Client: The target is DNA topoisomerase IV from Aureicoccus marinus, possibly just one domain: MVLLVCLSSCVEQPQRNCKDHHTGDYWVIIEQNGKKDSTLISRTEELQIEEYQQRRDTSYLRWLNDCEFVLRMANPKNKQEEKPLRFKIVSSDETSYAFEYSLVKDKGNPLKGVAIKKR

The starting binder is a nanobody, numbered sequentially: QVKLEESGGGLVQAGGSLRLSCAASGRTVSIDFMGWFRQTPGKERELVAAIIWSTGRTHYADSVKGRFTISRDNAKSTVYLQMNSLKPEDTAVYYCAAATVSLPRFYWGPGTQVTVSS

Consultant: Every structure and effect described here is a computed prediction, not a measurement.

Client: In the first trial, where does the H59Y, V101S variant stand relative to its parent, the starting design?

Consultant: Behind it in predicted binding. In the parent, CDR2's H59 rests on target W27 and hydrogen-bonds to S38, while CDR3's V101 lies against target I29, K36 and K112. The variant has no reliable pose. Serine may give up nonpolar contact, or tyrosine may fit poorly, but their effects cannot be separated.

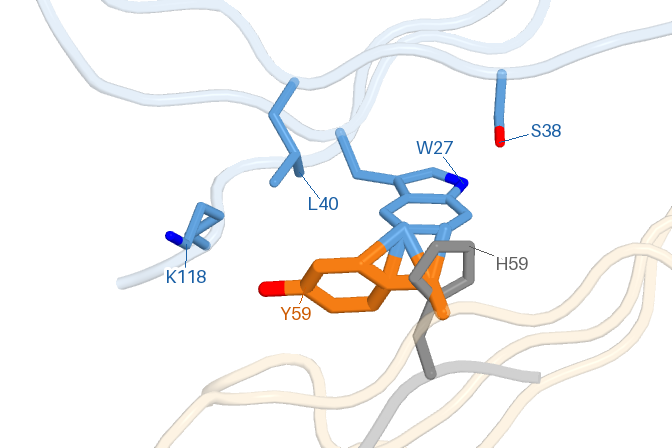
H59Y is shown near target W27, S38, L40 and K118, with the old side chain gray, the new one orange and target residues blue. These views use one predicted model apiece and draw its polar contacts as dashes; the description keeps to bonds found in a majority of the models.

Client: How does L103I affect recognition of the target?

Consultant: Predicted recognition looks essentially the same. Both leucine and isoleucine at this CDR3 position only graze target K112, so rearranging the side chain probably matters little. The parent stays.

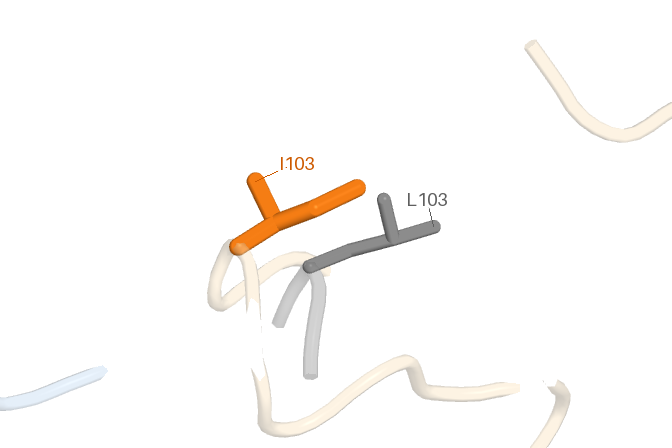
L103I is shown with no target residue close enough to draw.

Client: Do F33R, I52M and T55S together impair binding?

Consultant: Yes, predicted binding is severely impaired. In the parent, CDR1's F33 meets target W27, I29 and I116, and CDR2's I52 meets W27, I29 and S38; T55 only brushes K36 and D37. Putting charged arginine on that largely hydrophobic patch is a plausible cause, but three substitutions and an uncertain pose leave this open.

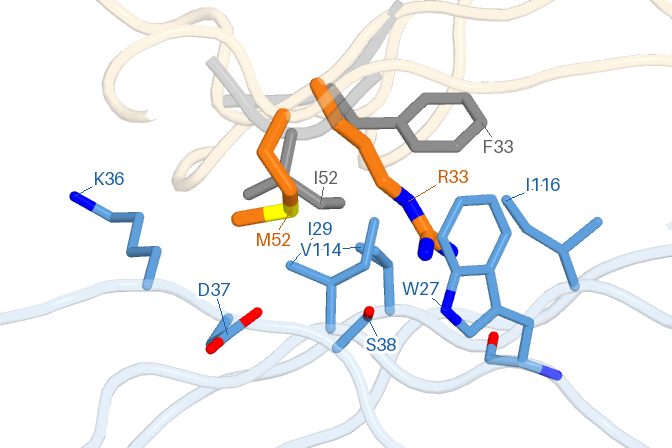
I52M and F33R are overlaid on the parent's pose near target W27, I29, K36, S38 and I116.

Client: Would you classify binding with P104R as increased, decreased or unchanged?

Consultant: Decreased, the prediction says. The parent's P104, in CDR3, sits against target V90, A98 and K112, and the variant finds no dependable pose. A long, positive side chain may be unwelcome beside two small nonpolar residues and a lysine.

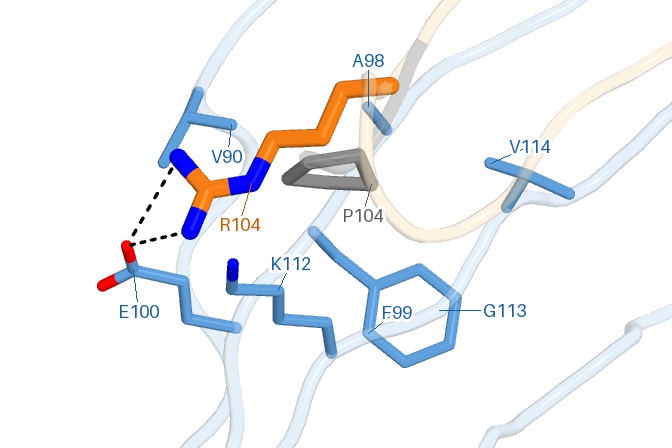
P104R is shown near target V90, A98, E100 and K112.

Client: Where does the D32N, F33Y, S102T variant stand?

Consultant: Far behind the parent in predicted binding. Asparagine removes the charge behind D32's salt bridge to target K36, tyrosine adds a hydroxyl near the target's hydrophobic patch, and threonine adds branching where S102's backbone hydrogen-bonds to target K112. Any of these could matter, and the pose is too uncertain to interpret.

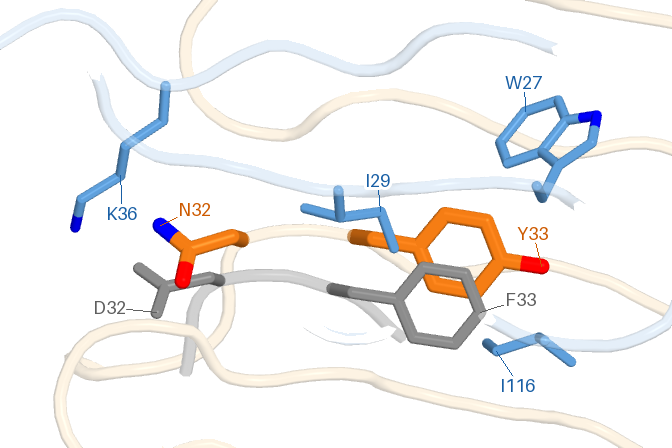
F33Y and D32N are shown near target W27, I29, K36 and I116.

Client: What do A99D, L103W and R105Y do to recognition?

Consultant: It is predicted to suffer greatly, and no trustworthy pose emerges. In the parent's CDR3, A99 contacts target V114, while L103 and R105 only skim target K112 and V114, respectively. Burying aspartate against valine could be costly, though the new aromatics may also disturb the loop.

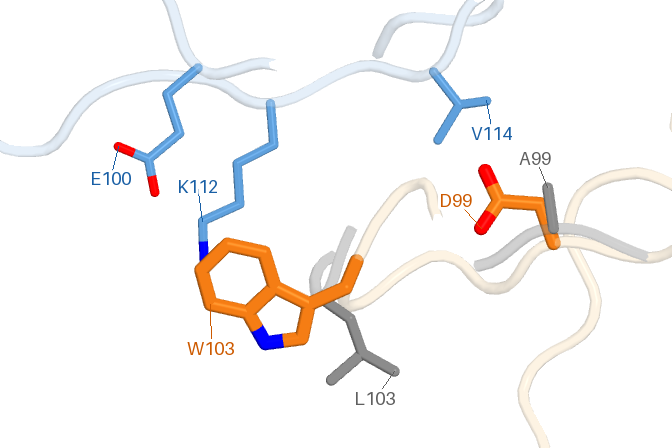
L103W and A99D are overlaid on the parent's pose near target E100, K112 and V114.

Client: Is binding impaired by T100S, V101I and P104A?

Consultant: No, predicted binding improves, and this becomes the parent. I101 keeps valine's contacts with target I29, K36 and K112 and adds I30, G113 and V114, suggesting that the extra carbon fills available space. A104 trades proline's packing for a backbone hydrogen bond to target S91. S100, like threonine, hardly reaches target V114. The binder loses hydrogen bonds from S54 and S102, and no single substitution can claim the gain.

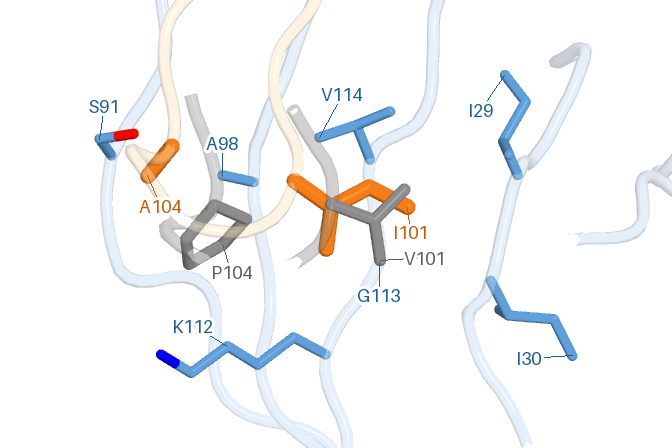
V101I and P104A are shown near target I29, I30, S91, A98, K112 and V114.

Client: How would you classify binding with I52V and W53L?

Consultant: Increased in the prediction, so both carry forward. I52 lies against target K36, D37 and S38, whereas the shorter V52 keeps K36 and meets W27 and I29, plausibly better company for a nonpolar side chain. Neither residue at 53 contacts the target consistently, although an indirect effect is possible. Binder I101 also reaches target E31, and framework W108 hydrogen-bonds to target D93.

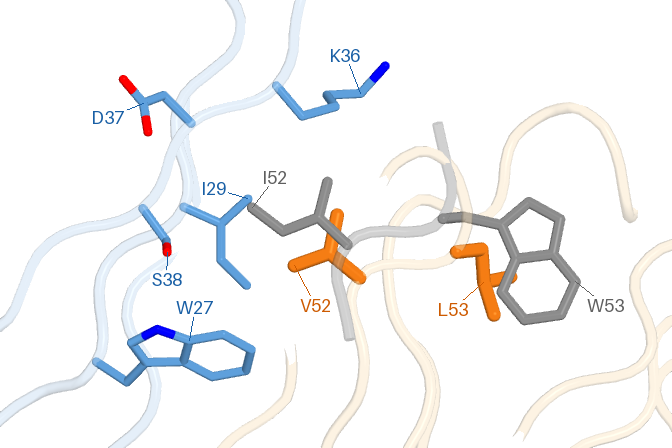
I52V and W53L are shown near target W27, I29, K36, D37 and S38.

Client: Where do D32N, F33Y and A104V leave the binder relative to this parent?

Consultant: Far behind, as modelled, with no credible pose. They alter the salt bridge to target K36, the ring against target I29 and I116, and the residue whose backbone bonds to target S91. D32N and F33Y have now appeared together in two large declines, which casts suspicion on the pair without singling out either.

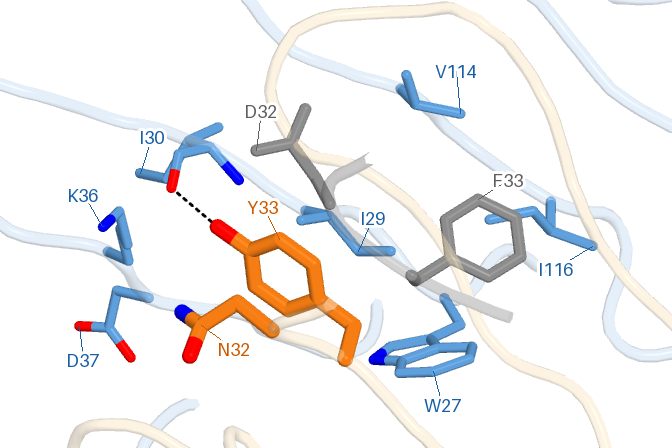
F33Y and D32N are shown near target W27, I29, K36, V114 and I116.

Client: What is the effect of D32W on recognition?

Consultant: Predicted recognition suffers badly. Tryptophan still touches target K36 but cannot form the salt bridge, and binder V52 loses target W27 and I29. This lone substitution suggests that position 32 needs its negative charge, although the added bulk may hurt too.

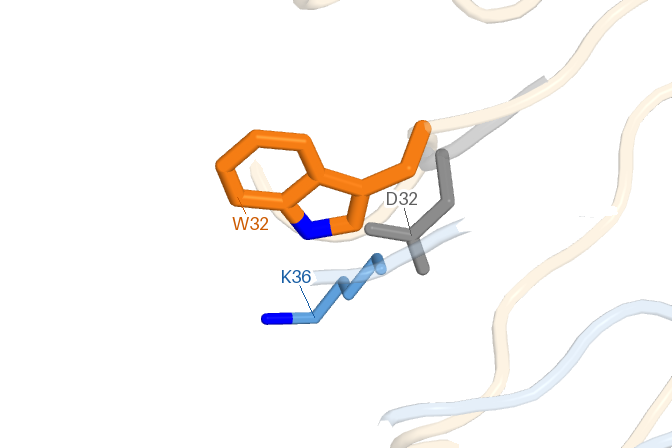
D32W is shown beside target K36, with the old binder overlaid on the new pose.

Client: Does A104K impair binding?

Consultant: Yes, according to the prediction. Lysine reaches target V90 and A98, but the backbone hydrogen bond to S91 disappears, as does binder W108's bond to target D93. Together with the earlier arginine, this suggests that long, positive side chains suit this position poorly.

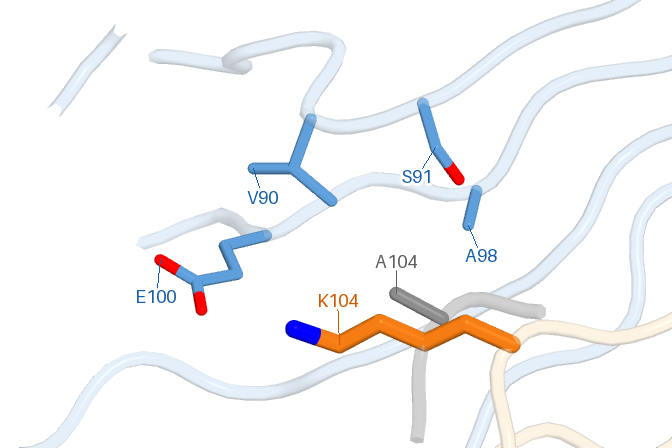
A104K is shown near target V90, S91, A98 and E100.

Client: With V52I and I101V, is binding increased, decreased or unchanged?

Consultant: Decreased, as computed. Both restore starting residues. Position 52 leaves target W27, I29 and K36 for D37 and S38, while position 101 loses target I30 and E31. That supports the parent's valine and isoleucine as a pair, without showing which matters more.

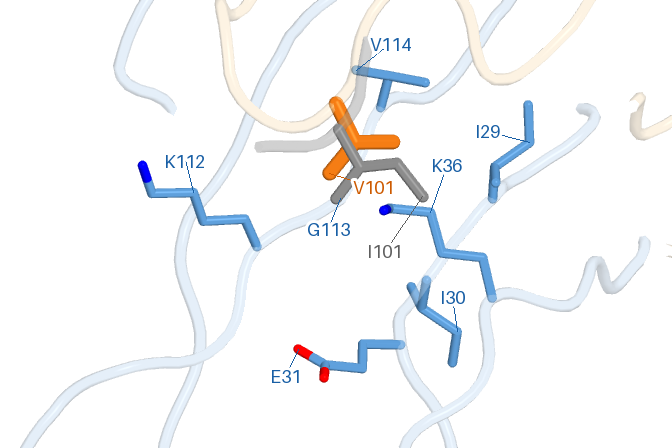
I101V is shown near target I29, I30, E31, K36, K112, G113 and V114.

Client: Where does I101H stand against the parent?

Consultant: Behind it in predicted binding. Histidine keeps most of isoleucine's neighbours and hydrogen-bonds to the backbone of target K112, but loses G113 and V114. The pose shifts, and binder F33 lets go of target I116. A branched aliphatic side chain seems to fit here better than a polar ring.

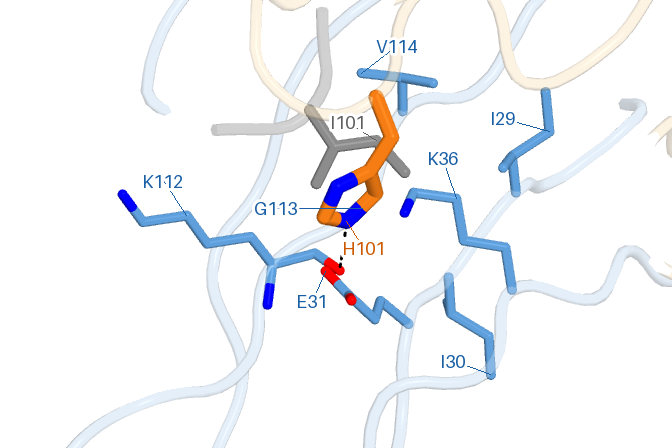
I101H is shown near target I29, I30, E31, K36, K112, G113 and V114.

Client: How do F33L, I51P and A99F affect recognition?

Consultant: Recognition is predicted to suffer. In a shifted pose, L33 keeps target I29 but exchanges I116 for K36, and F99 adds target I29 to V114. Position 51 goes from grazing target W27 to resting on it, with backbone hydrogen bonds to W27 and S38. Binder V52 loses target W27 and I29, but the contacts do not clearly explain the decline.

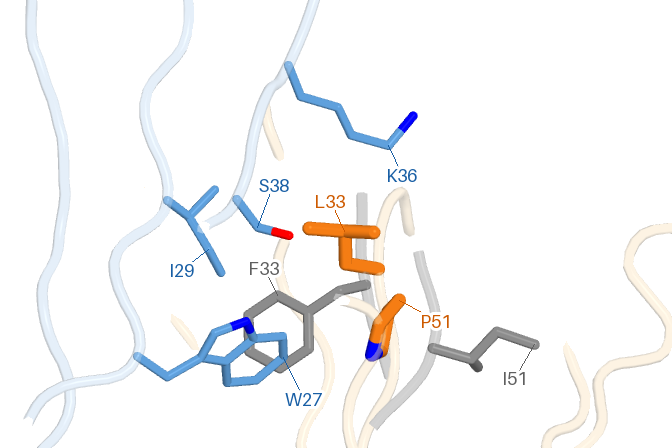
F33L and I51P are shown near target W27, I29, K36 and S38, with the old binder overlaid on the new pose.

Client: Does F33A impair binding?

Consultant: No, predicted binding improves greatly, making this the parent. Phenylalanine contacts target I29 and I116; alanine contacts W27 and I29. The binder shifts, bringing framework F37 and L47 onto target W27 and F37 onto K118, though V52 leaves W27 and I29. Removing the ring probably lets the framework settle against the target, something the larger arginine, tyrosine and leucine may not allow as well.

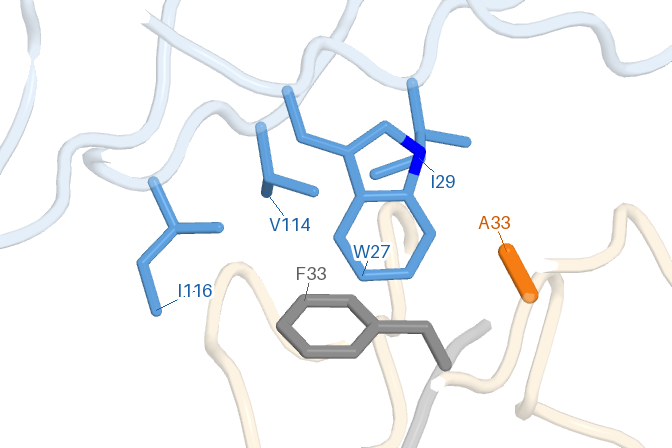
F33A is shown near target W27, I29, V114 and I116.

Client: How would you classify binding with G35T?

Consultant: Essentially unchanged in the prediction, so the parent stays. Threonine rests against target W27, which glycine scarcely reaches. Binder V52 gains target I29 and H59 gains W27, but A33 loses I29 and F37 loses W27 and K118. These exchanges appear to cancel out.

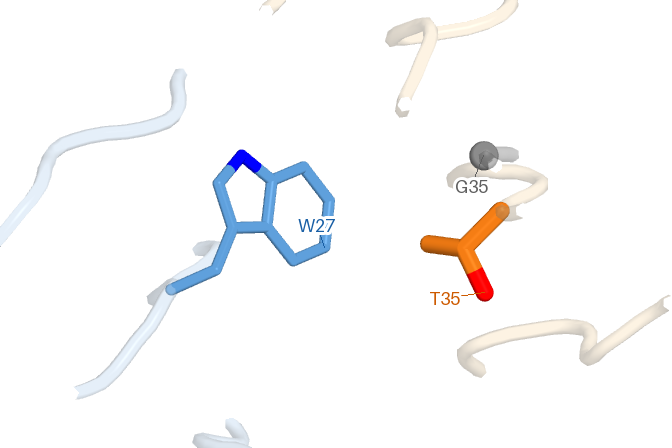
G35T is shown beside target W27.

Client: Which design is best overall?

Consultant: The one carrying F33A, I52V, W53L, T100S, V101I and P104A, which has a confidently modelled interface and far better predicted binding than the start: QVKLEESGGGLVQAGGSLRLSCAASGRTVSIDAMGWFRQTPGKERELVAAIVLSTGRTHYADSVKGRFTISRDNAKSTVYLQMNSLKPEDTAVYYCAAASISLARFYWGPGTQVTVSS

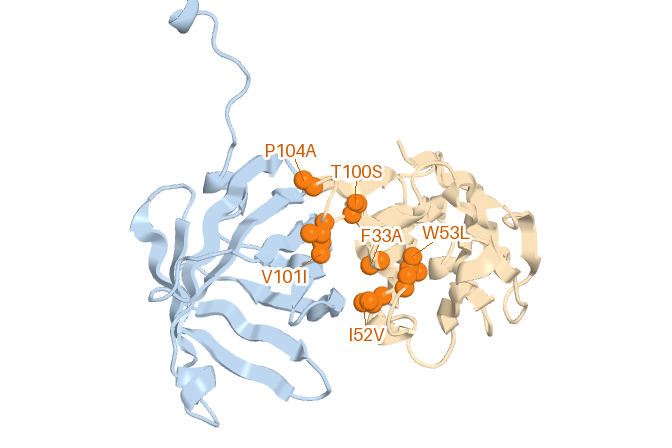
The final complex is shown with the target pale blue, the binder pale orange and side chains that differ from the start as orange spheres.

Client: What does this target want from a binder?

Consultant: The predictions favor nonpolar coverage of its exposed strands around W27, I29, V114 and I116. Binder A33, F37, L47, A50, A99, F106 and W108 provide it, so the framework matters alongside the loops. Position 33 does best small, apparently letting the others settle in. Position 101 favors isoleucine, reaching from target I29 to K112, and valine at 52 accompanies it in the best designs.

Around that core, the predictions favor keeping aspartate at 32 for its salt bridge to target K36. The final model also pairs binder R57 with target D37, H59 with S38, and L47's backbone with that of K118, although none of these pairings is tested alone.

They argue against bulk at 33, replacing the acid at 32, histidine at 101, and lysine or arginine at 104, where compact alanine is retained. Charge at 33 or 99 and serine at 101 also look risky, but appear only in combinations. An added contact or hydrogen bond is not enough by itself, since it can cost the fit elsewhere.